# Minibinder mutations against a repressor protein

The target is a repressor protein from Enterobacterales.

Target sequence: MPTSKYPNEIKINLNQCGKVAIEHLVKAYGFTTRQALADHLGVSKSTLANRYMKDKFPADWIIQCELATGVSLRWLSTSDDPMRLDARTQVVSSNKIKIIDAKLIDSNHILFDTTLLPCNVENISAVEYENSTNLIRQDVNEVNDSKWVVSISGLYSIRELTRPPNNRVMVESKSSKIECSIEVIGKMILTCK

Starting binder sequence: SPYSEAAGKELLRIYKEYKKNGQHDLASNMLMLVDFNAGPGPFDFDEDDVDGLSDDQRQMIEITRYYTSMMNKKDLKKLFKEIQNQ

Structure prediction before any mutation:
């Protein structure tokens, strides 16, 4: 068989599989009857019946359905899983902030998959720092041993914090560990490079 | 009506005969026509919408029209469910 230029290419024969595609349309719109599909499409039952019997792939109706419902074109056309890509992947928009020269600079938003997050985490932001994008949570009540976005005298950075036994916070630097008061902005969850 | 139940039994027999003979396309088409006749409102083919159908499909349409015209909606819905569960 000839190798396709596009390895994931699906070839659709417009002269077959029309019945299966119509059944997918009924399911994708959430209808229980073919009459409801005909009503939605604005075609007579007779027109739908003719299309069904000819078994011609209804490309126009498939396109309309994807644009209306978000059900995968691949599933509508071939029955390949999944029916809804967005139903298995939840994507959210979050604020992006850059730390450049120890200053916070507001930026655009990023999209990320919420399945990478613990349950019930709120107030998530993205922080770009030294060519890495870092997800932080800002709903923390207590500092623990971890990486955090902090401000030290108005200078922002990502630091490893340690909590010594005396309830003070140690900040790691290249020359020494310094005990200091800091403003804690958010706890690191995930780093993407 | 006793005619409604008898028509439904005959249409089911014909559906099963299509299946037995390997005429699965005709069986699927009959099921859809029963579904449309069981739904609200009238159903009939417009002349423009039978153009391009095969002789076997046209015969199946006429057989289905004949028997469904003798059936009430209750029995049509019962028949549809029976076929769907085959």
């Amino acid at each position: 068989m000839p190798t396709s230029k596009y390895p994931n290419e699906i070839k659709i024969n417009l002269n077959q599989c029309g019945k299966v595609a119509i059944e997918h349309l009924v399911k994708a719109y959430g209808f229980t009857t073919r009459q409801a599909l005909a009503d939605h499409l604005g075609v007579s039952k007779s027109t739908l019946a003719n299309r069904y019997m000819k078994d011609k792939f209804p490309a126009d109706w498939i396109i309309q359905c994807e644009l209306a419902t978000g059900v995968s074109l691949r599933w509508l056309s071939t029955s390949d899983d999944p029916m809804r890509l967005d139903a298995r992947t939840q994507v959210v928009s979050s604020n992006k902030i850059k730390i450049i020269d120890a200053k916070l600079i507001d930026s655009n938003h990023i999209l990320f998959d919420t399945t990478l997050l613990p349950c019930n985490v709120e107030n998530i932001s993205a922080v770009e720092y030294e060519n890495s994008t870092n997800l932080i949570r800002q709903d923390v009540n207590e500092v623990n041993d971890s990486k955090w976005v902090v401000s030290i005298s108005g200078l922002y950075s990502i630091r490893e914090l340690t909590r010594p036994p005396n309830n003070r916070v140690m900040v790691e630097s290249k020359s020494s560990k310094i005990e200091c008061s800091i403003e804690v902005i958010g706890k690191m969850i995930l780093t993407c490079k | 009506s006793p005619y409604s139940e008898a028509a439904g039994k005959e249409l089911l027999r014909i559906y099963k005969e299509y299946k037995k003979n390997g005429q699965h396309d005709l069986a699927s088409n009959m099921l859809m026509l029963v579904d449309f006749n069981a739904g609200p409102g009238p159903f009939d083919f417009d002349e423009d919408d039978v153009d391009g159908l095969s002789d076997d499909q046209r015969q199946m349409i006429e057989i289905t029209r004949y028997y469904t015209s003798m059936m009430n909606k209750k029995d049509l819905k019962k028949l549809f469910k029976e076929i769907q569960n085959q």

Every structure and binding outcome here is predicted, not measured.

## Design 1

Does M32->V + F43->S + Q57->L make a stronger binder, a weaker one, or no change?

A far weaker one, by prediction. The starting binder's M32, on helix 2, nestles among target R34, A49, Y52 and M53. Its loop residue F43 leans on target K45, and Q57, on helix 3, hydrogen-bonds to the target's M53 backbone. The mutant has no reliable pose, though smaller side chains and a missing amide plausibly weaken these contacts. The start remains the incumbent.

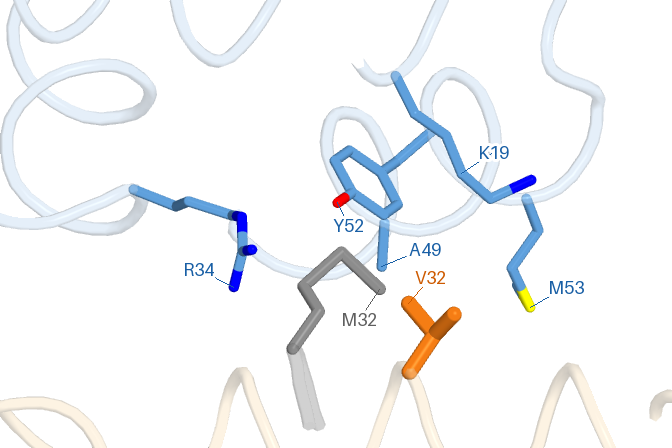
M32->V, with the old side chain gray, the new one orange, and target K19, R34, A49, Y52 and M53 blue. The close-ups each come from a single predicted structure, whose polar contacts are dashed; the text counts only contacts that most of the models share.

## Design 2

How would you characterise binding after D25->K?

Impaired, in the prediction. On helix 2, D25 forms a salt bridge with target K19. The mutant cannot be placed confidently, but reversing the charge probably turns attraction into repulsion.

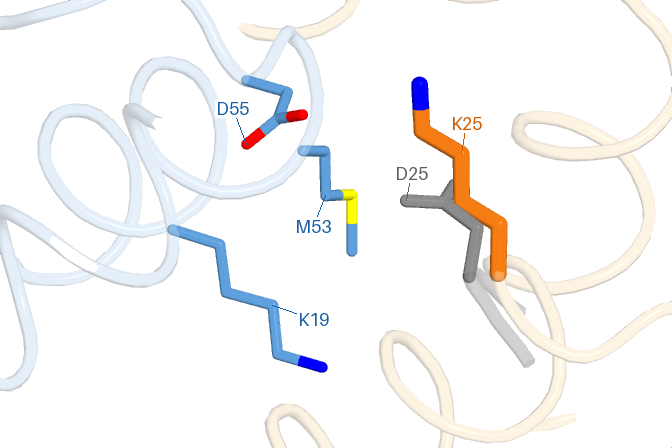
D25->K beside target K19, M53 and D55.

## Design 3

Does M32->R + F36->P give better affinity than the incumbent has?

No, predicted affinity is far poorer, with no dependable pose. F36 normally sits against target R34, Q35, K45, L48 and A49, beside the binder's M32. Proline may distort helix 2, and arginine would bring positive charge near target R34. Either could be responsible.

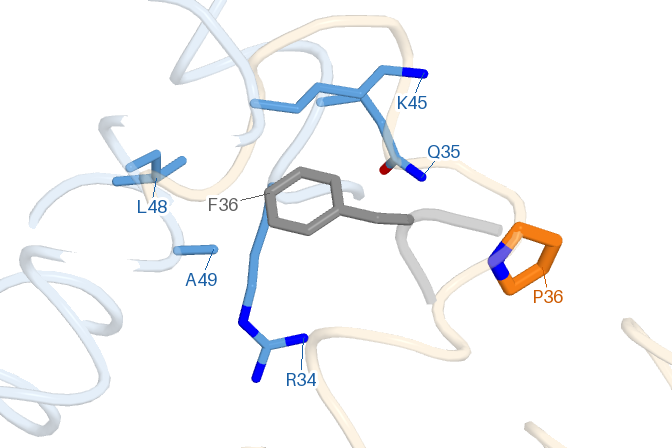
F36->P, overlaid on the earlier pose, with target R34, Q35, K45, L48 and A49.

## Design 4

True or false: V50->T costs the binder some binding?

False; predicted binding is retained, and the incumbent stays. Loop residue V50 only grazes target N50, and threonine makes no lasting contact. The binder's D46 and D49 lose contacts with target S46, apparently at little cost.

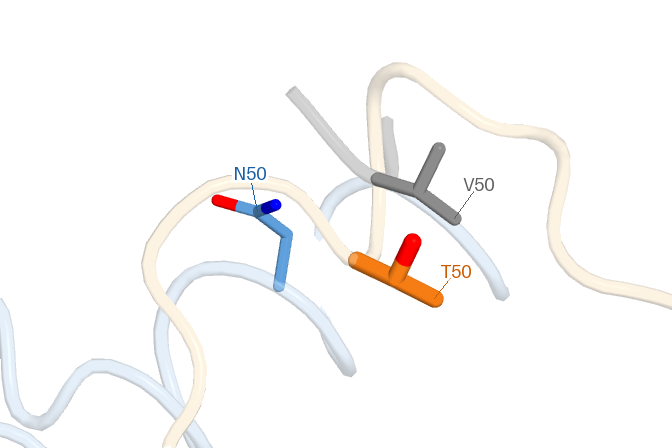
V50->T near target N50.

## Design 5

Which bin fits F36->L: stronger binder, weaker binder, or no change?

Stronger, as modelled. Leucine keeps helix 2 against target R34, Q35, K45 and A49, gives up target L48, and adds a backbone hydrogen bond to target K45. The binder's D35 also settles against target R34, suggesting that a smaller hydrophobic side chain lets the helix seat better. L36 is carried forward.

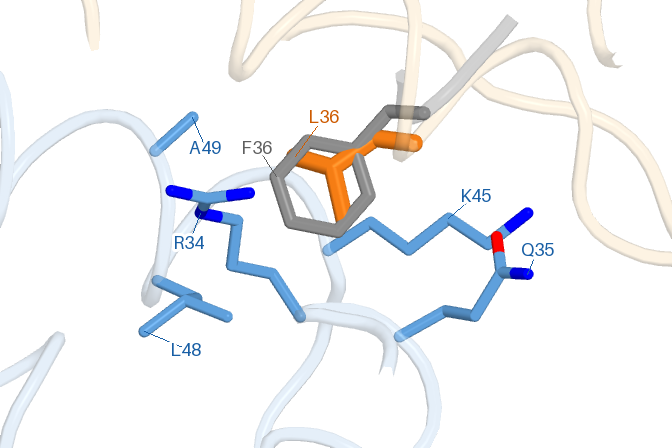
F36->L among target R34, Q35, K45, L48 and A49.

## Design 6

What is the binding outcome of D51->E?

Predicted binding is essentially unchanged, so D51 stays. This loop residue has a backbone hydrogen bond to target K54, which glutamate merely brushes. That bond seems to contribute little.

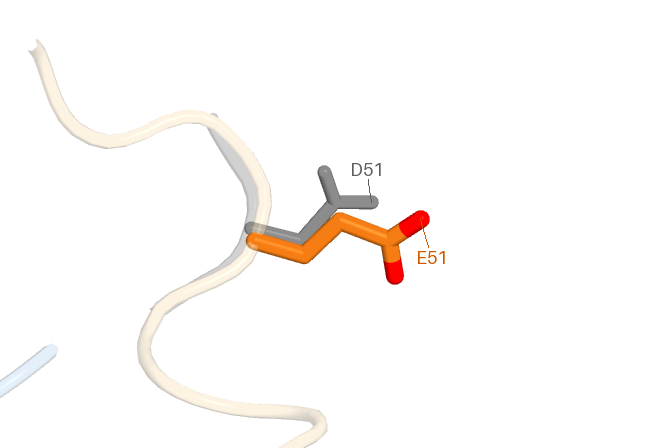
D51->E, with no target residue close enough to draw.

## Design 7

Does N29->I + P40->E beat the incumbent's affinity?

Yes, computed affinity is better, and both mutations are kept. On helix 2, I29 trades a hydrogen bond to target K19 for packing against it, and still touches target M53. E40 loses proline's contact with target Q35 but keeps the backbone hydrogen bond to target K45, now joined by bonds from its loop neighbours G39 and G41. Some packing elsewhere disappears, and this comparison cannot divide the credit.

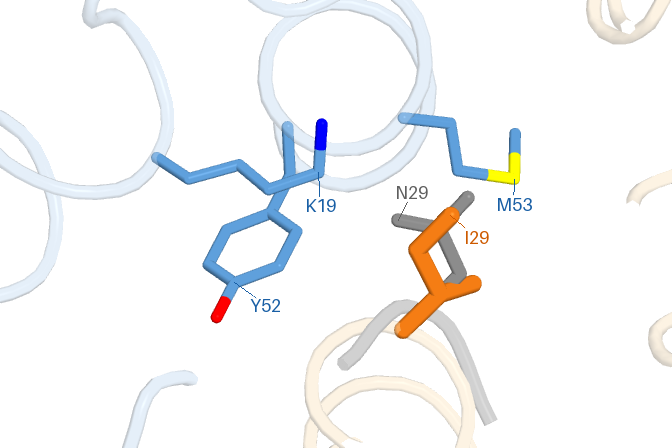
N29->I with target K19, Y52 and M53.

## Design 8

True or false: the reversal I29->N sacrifices some binding?

True, predicted binding falls, so I29 stays. Asparagine regains its hydrogen bond to target K19, but among other rearrangements the binder's M32 leaves target A49 and M53. With E40 present, isoleucine is preferred, perhaps because it keeps M32 better seated.

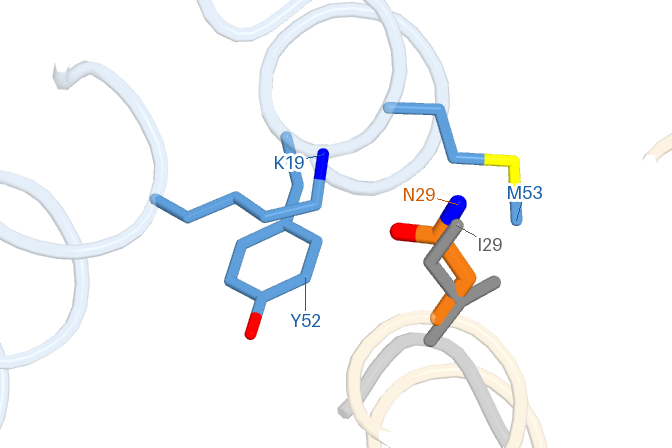
I29->N with target K19, Y52 and M53.

## Design 9

Where does S28->D + E40->L + D48->A belong: stronger, weaker, or unchanged?

Much weaker, the prediction says. In the incumbent, S28 on helix 2 touches target Y52, while loop residues E40 and D48 make backbone hydrogen bonds to target K45 and K54, respectively. Such bonds need no particular side chain, and without a trustworthy mutant pose the contacts leave the loss unexplained.

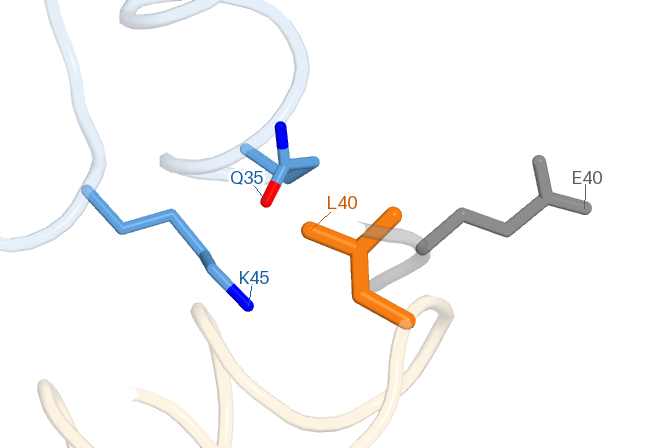
E40->L near target Q35 and K45.

## Design 10

How does binding fare with F43->W?

It is predicted to suffer. Both rings lie against target K45 and A49, but the binder's L53 loses touch with target K54. The bulkier tryptophan may nudge the rest of the loop.

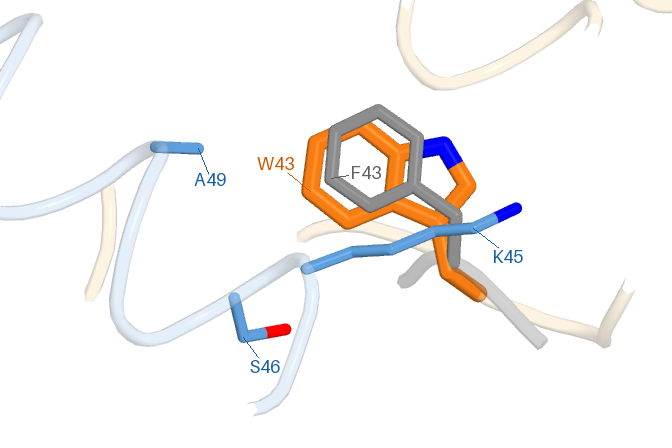
F43->W beside target K45, S46 and A49.

## Design 11

Is affinity better than the incumbent's after D25->W + D49->E + I61->Y?

No, it is expected to be far poorer, and no convincing pose emerges. Tryptophan cannot keep D25's salt bridge with target K19. Larger side chains could also disturb the hydrogen bond from loop residue D49 to target N50, or the fit of I61, on helix 3, against target M53.

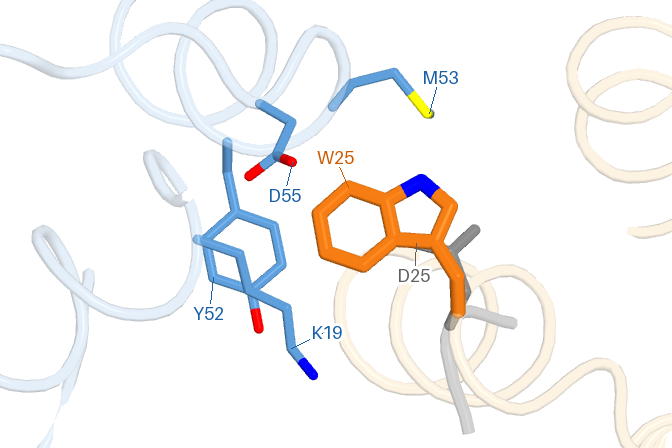
D25->W with target K19, Y52, M53 and D55.

## Design 12

True or false: M32->W + L36->E + G41->E costs binding?

True, and the predicted loss is large. The pose shifts, with W32 reaching target I22 and L48 but leaving target M53. E36 exchanges leucine's packing for salt bridges with target R34 and K45, while E41 loses glycine's backbone bond to target K45. New salt bridges apparently cannot compensate for the altered fit.

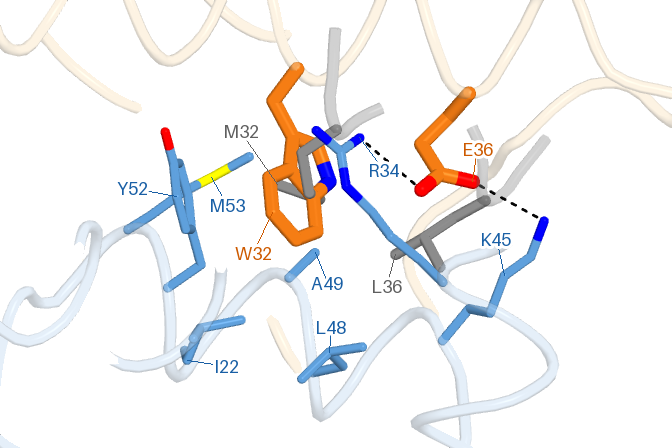
M32->W + L36->E among target I22, R34, K45, L48, A49, Y52 and M53.

## Design 13

Is F43->Y + F45->R a stronger binder, a weaker one, or neither?

Far weaker by prediction, with an uncertain pose. In the incumbent's loop, F43 rests on target K45 and A49, while F45 has no persistent target contact. Tyrosine's hydroxyl may fit poorly, or arginine may unsettle the loop itself.

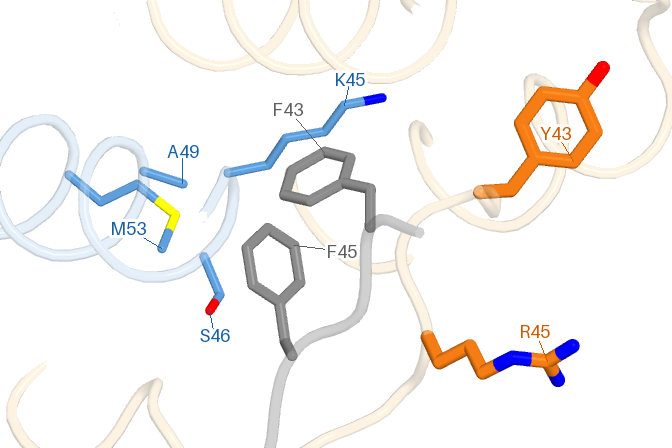
F43->Y + F45->R, overlaid on the earlier pose, with target K45, S46, A49 and M53.

## Design 14

How would you describe binding with M32->I + V50->D?

Severely impaired, as computed, and the mutant cannot be positioned reliably. Isoleucine, like valine, branches near the backbone and may lack methionine's reach among target R34, A49, Y52 and M53. V50 only skims target K54, but another charge in this acidic loop could also hurt.

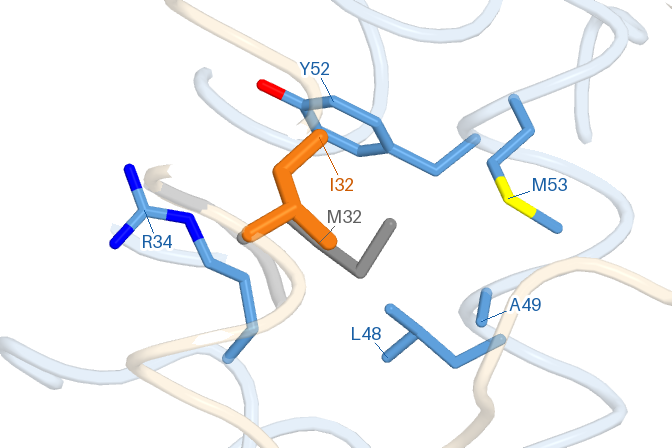
M32->I, overlaid on the earlier pose, with target R34, L48, A49, Y52 and M53.

## Design 15

Does G8->A + D35->E improve on the incumbent's affinity?

No, modelled affinity is much poorer. On helix 2, E35 retains the salt bridge with target R34 but loses the hydrogen bond to the target's Q35 backbone, and loop contacts rearrange. Glutamate may be too long. Position 8, on helix 1, makes no steady target contact, though alanine could affect the fold.

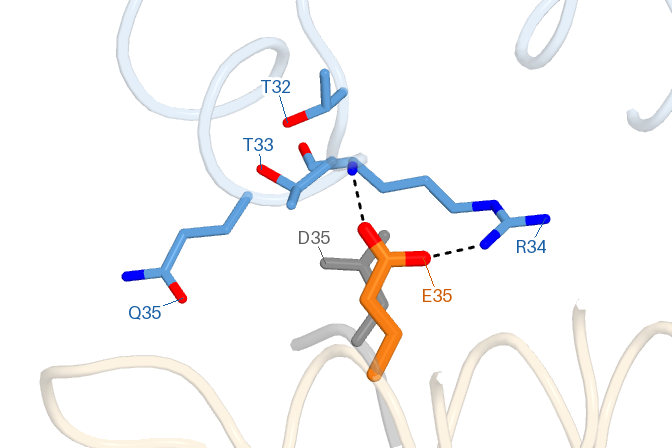
D35->E beside target T32, T33, R34 and Q35.

## Design 16

True or false: L31->A gives up some binding?

True, predicted binding drops sharply. Alanine loses leucine's contact with target R34. The binder's M32 also parts from that arginine, and its D35 and L36 lose contacts with target Q35. L31 therefore seems to brace this stretch of helix 2.

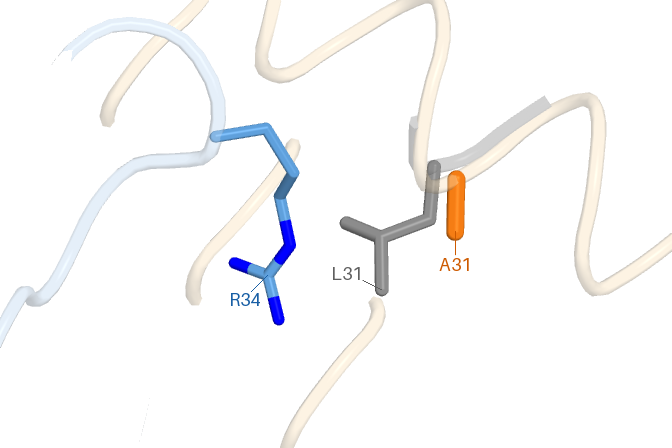
L31->A next to target R34.

## Design 17

How would you sort G39->N + F43->V: stronger, weaker, or unchanged?

Much weaker in the prediction, with no credible pose. Glycine's flexibility may enable G39's backbone bond to target K45, and valine may be too short to cover target K45 and A49 as F43 does. The effects cannot be separated.

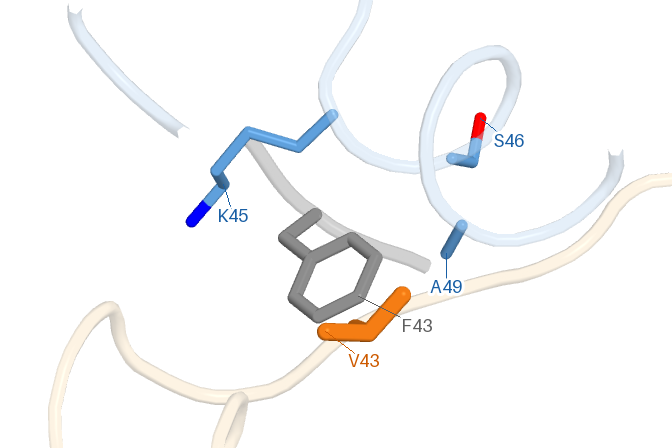
F43->V near target K45, S46 and A49.

## Design 18

What binding outcome follows from I29->N + E40->D + D48->L?

Predicted binding improves greatly, making this the incumbent. In the loop, L48 swaps a backbone bond to target K54 for packing against target M53, and D40 preserves the backbone bond to target K45. N29 touches target M53 but leaves target K19. The binder's E47 newly engages target S46 and N50, while its L53 leaves target M53. Hydrophobic contact from L48 is a plausible cause, since I29->N alone is unfavorable, but no variant isolates it.

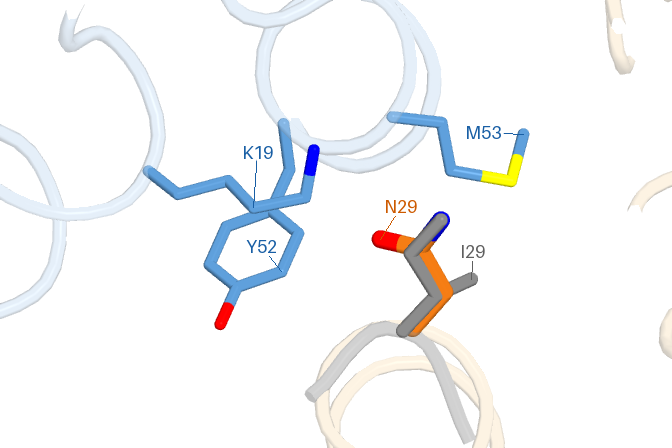
I29->N with target K19, Y52 and M53.

## The resulting binder

Design 18 is the best overall, predicted to bind far better than the start. Its net mutations are F36->L + P40->D + D48->L.

Final sequence: SPYSEAAGKELLRIYKEYKKNGQHDLASNMLMLVDLNAGDGPFDFDELDVDGLSDDQRQMIEITRYYTSMMNKKDLKKLFKEIQNQ

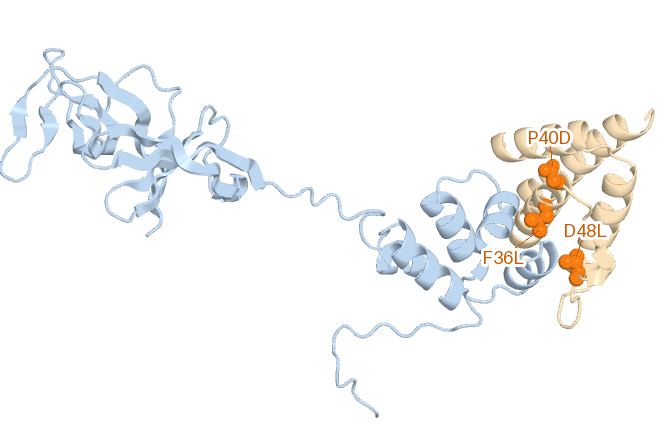
The final complex, with the target pale blue, the binder pale orange, and side chains that differ from the start as orange spheres.

## What this target wants

The predictions favor a hydrophobic face on binder helix 2: L31 against target R34, flexible M32 reaching target A49, Y52 and M53, and leucine over phenylalanine at 36. Beside them, a short acid at 35 pairs with target R34 and bonds to the target backbone. The preference at binder position 29 may depend on its surroundings.

In the binder's loop, they favor backbone bonds from positions 40 and 41 to target K45, and phenylalanine at 43. The best design also sets L48 against target M53, with acidic E47 and D49 meeting target S46, N50 and K54.

They disfavor lysine at binder position 25, alanine at 31 and tryptophan at 43. Replacing M32, D35 or the loop glycines, or putting proline or glutamate at 36, also looks risky, though that evidence comes only from combined mutations.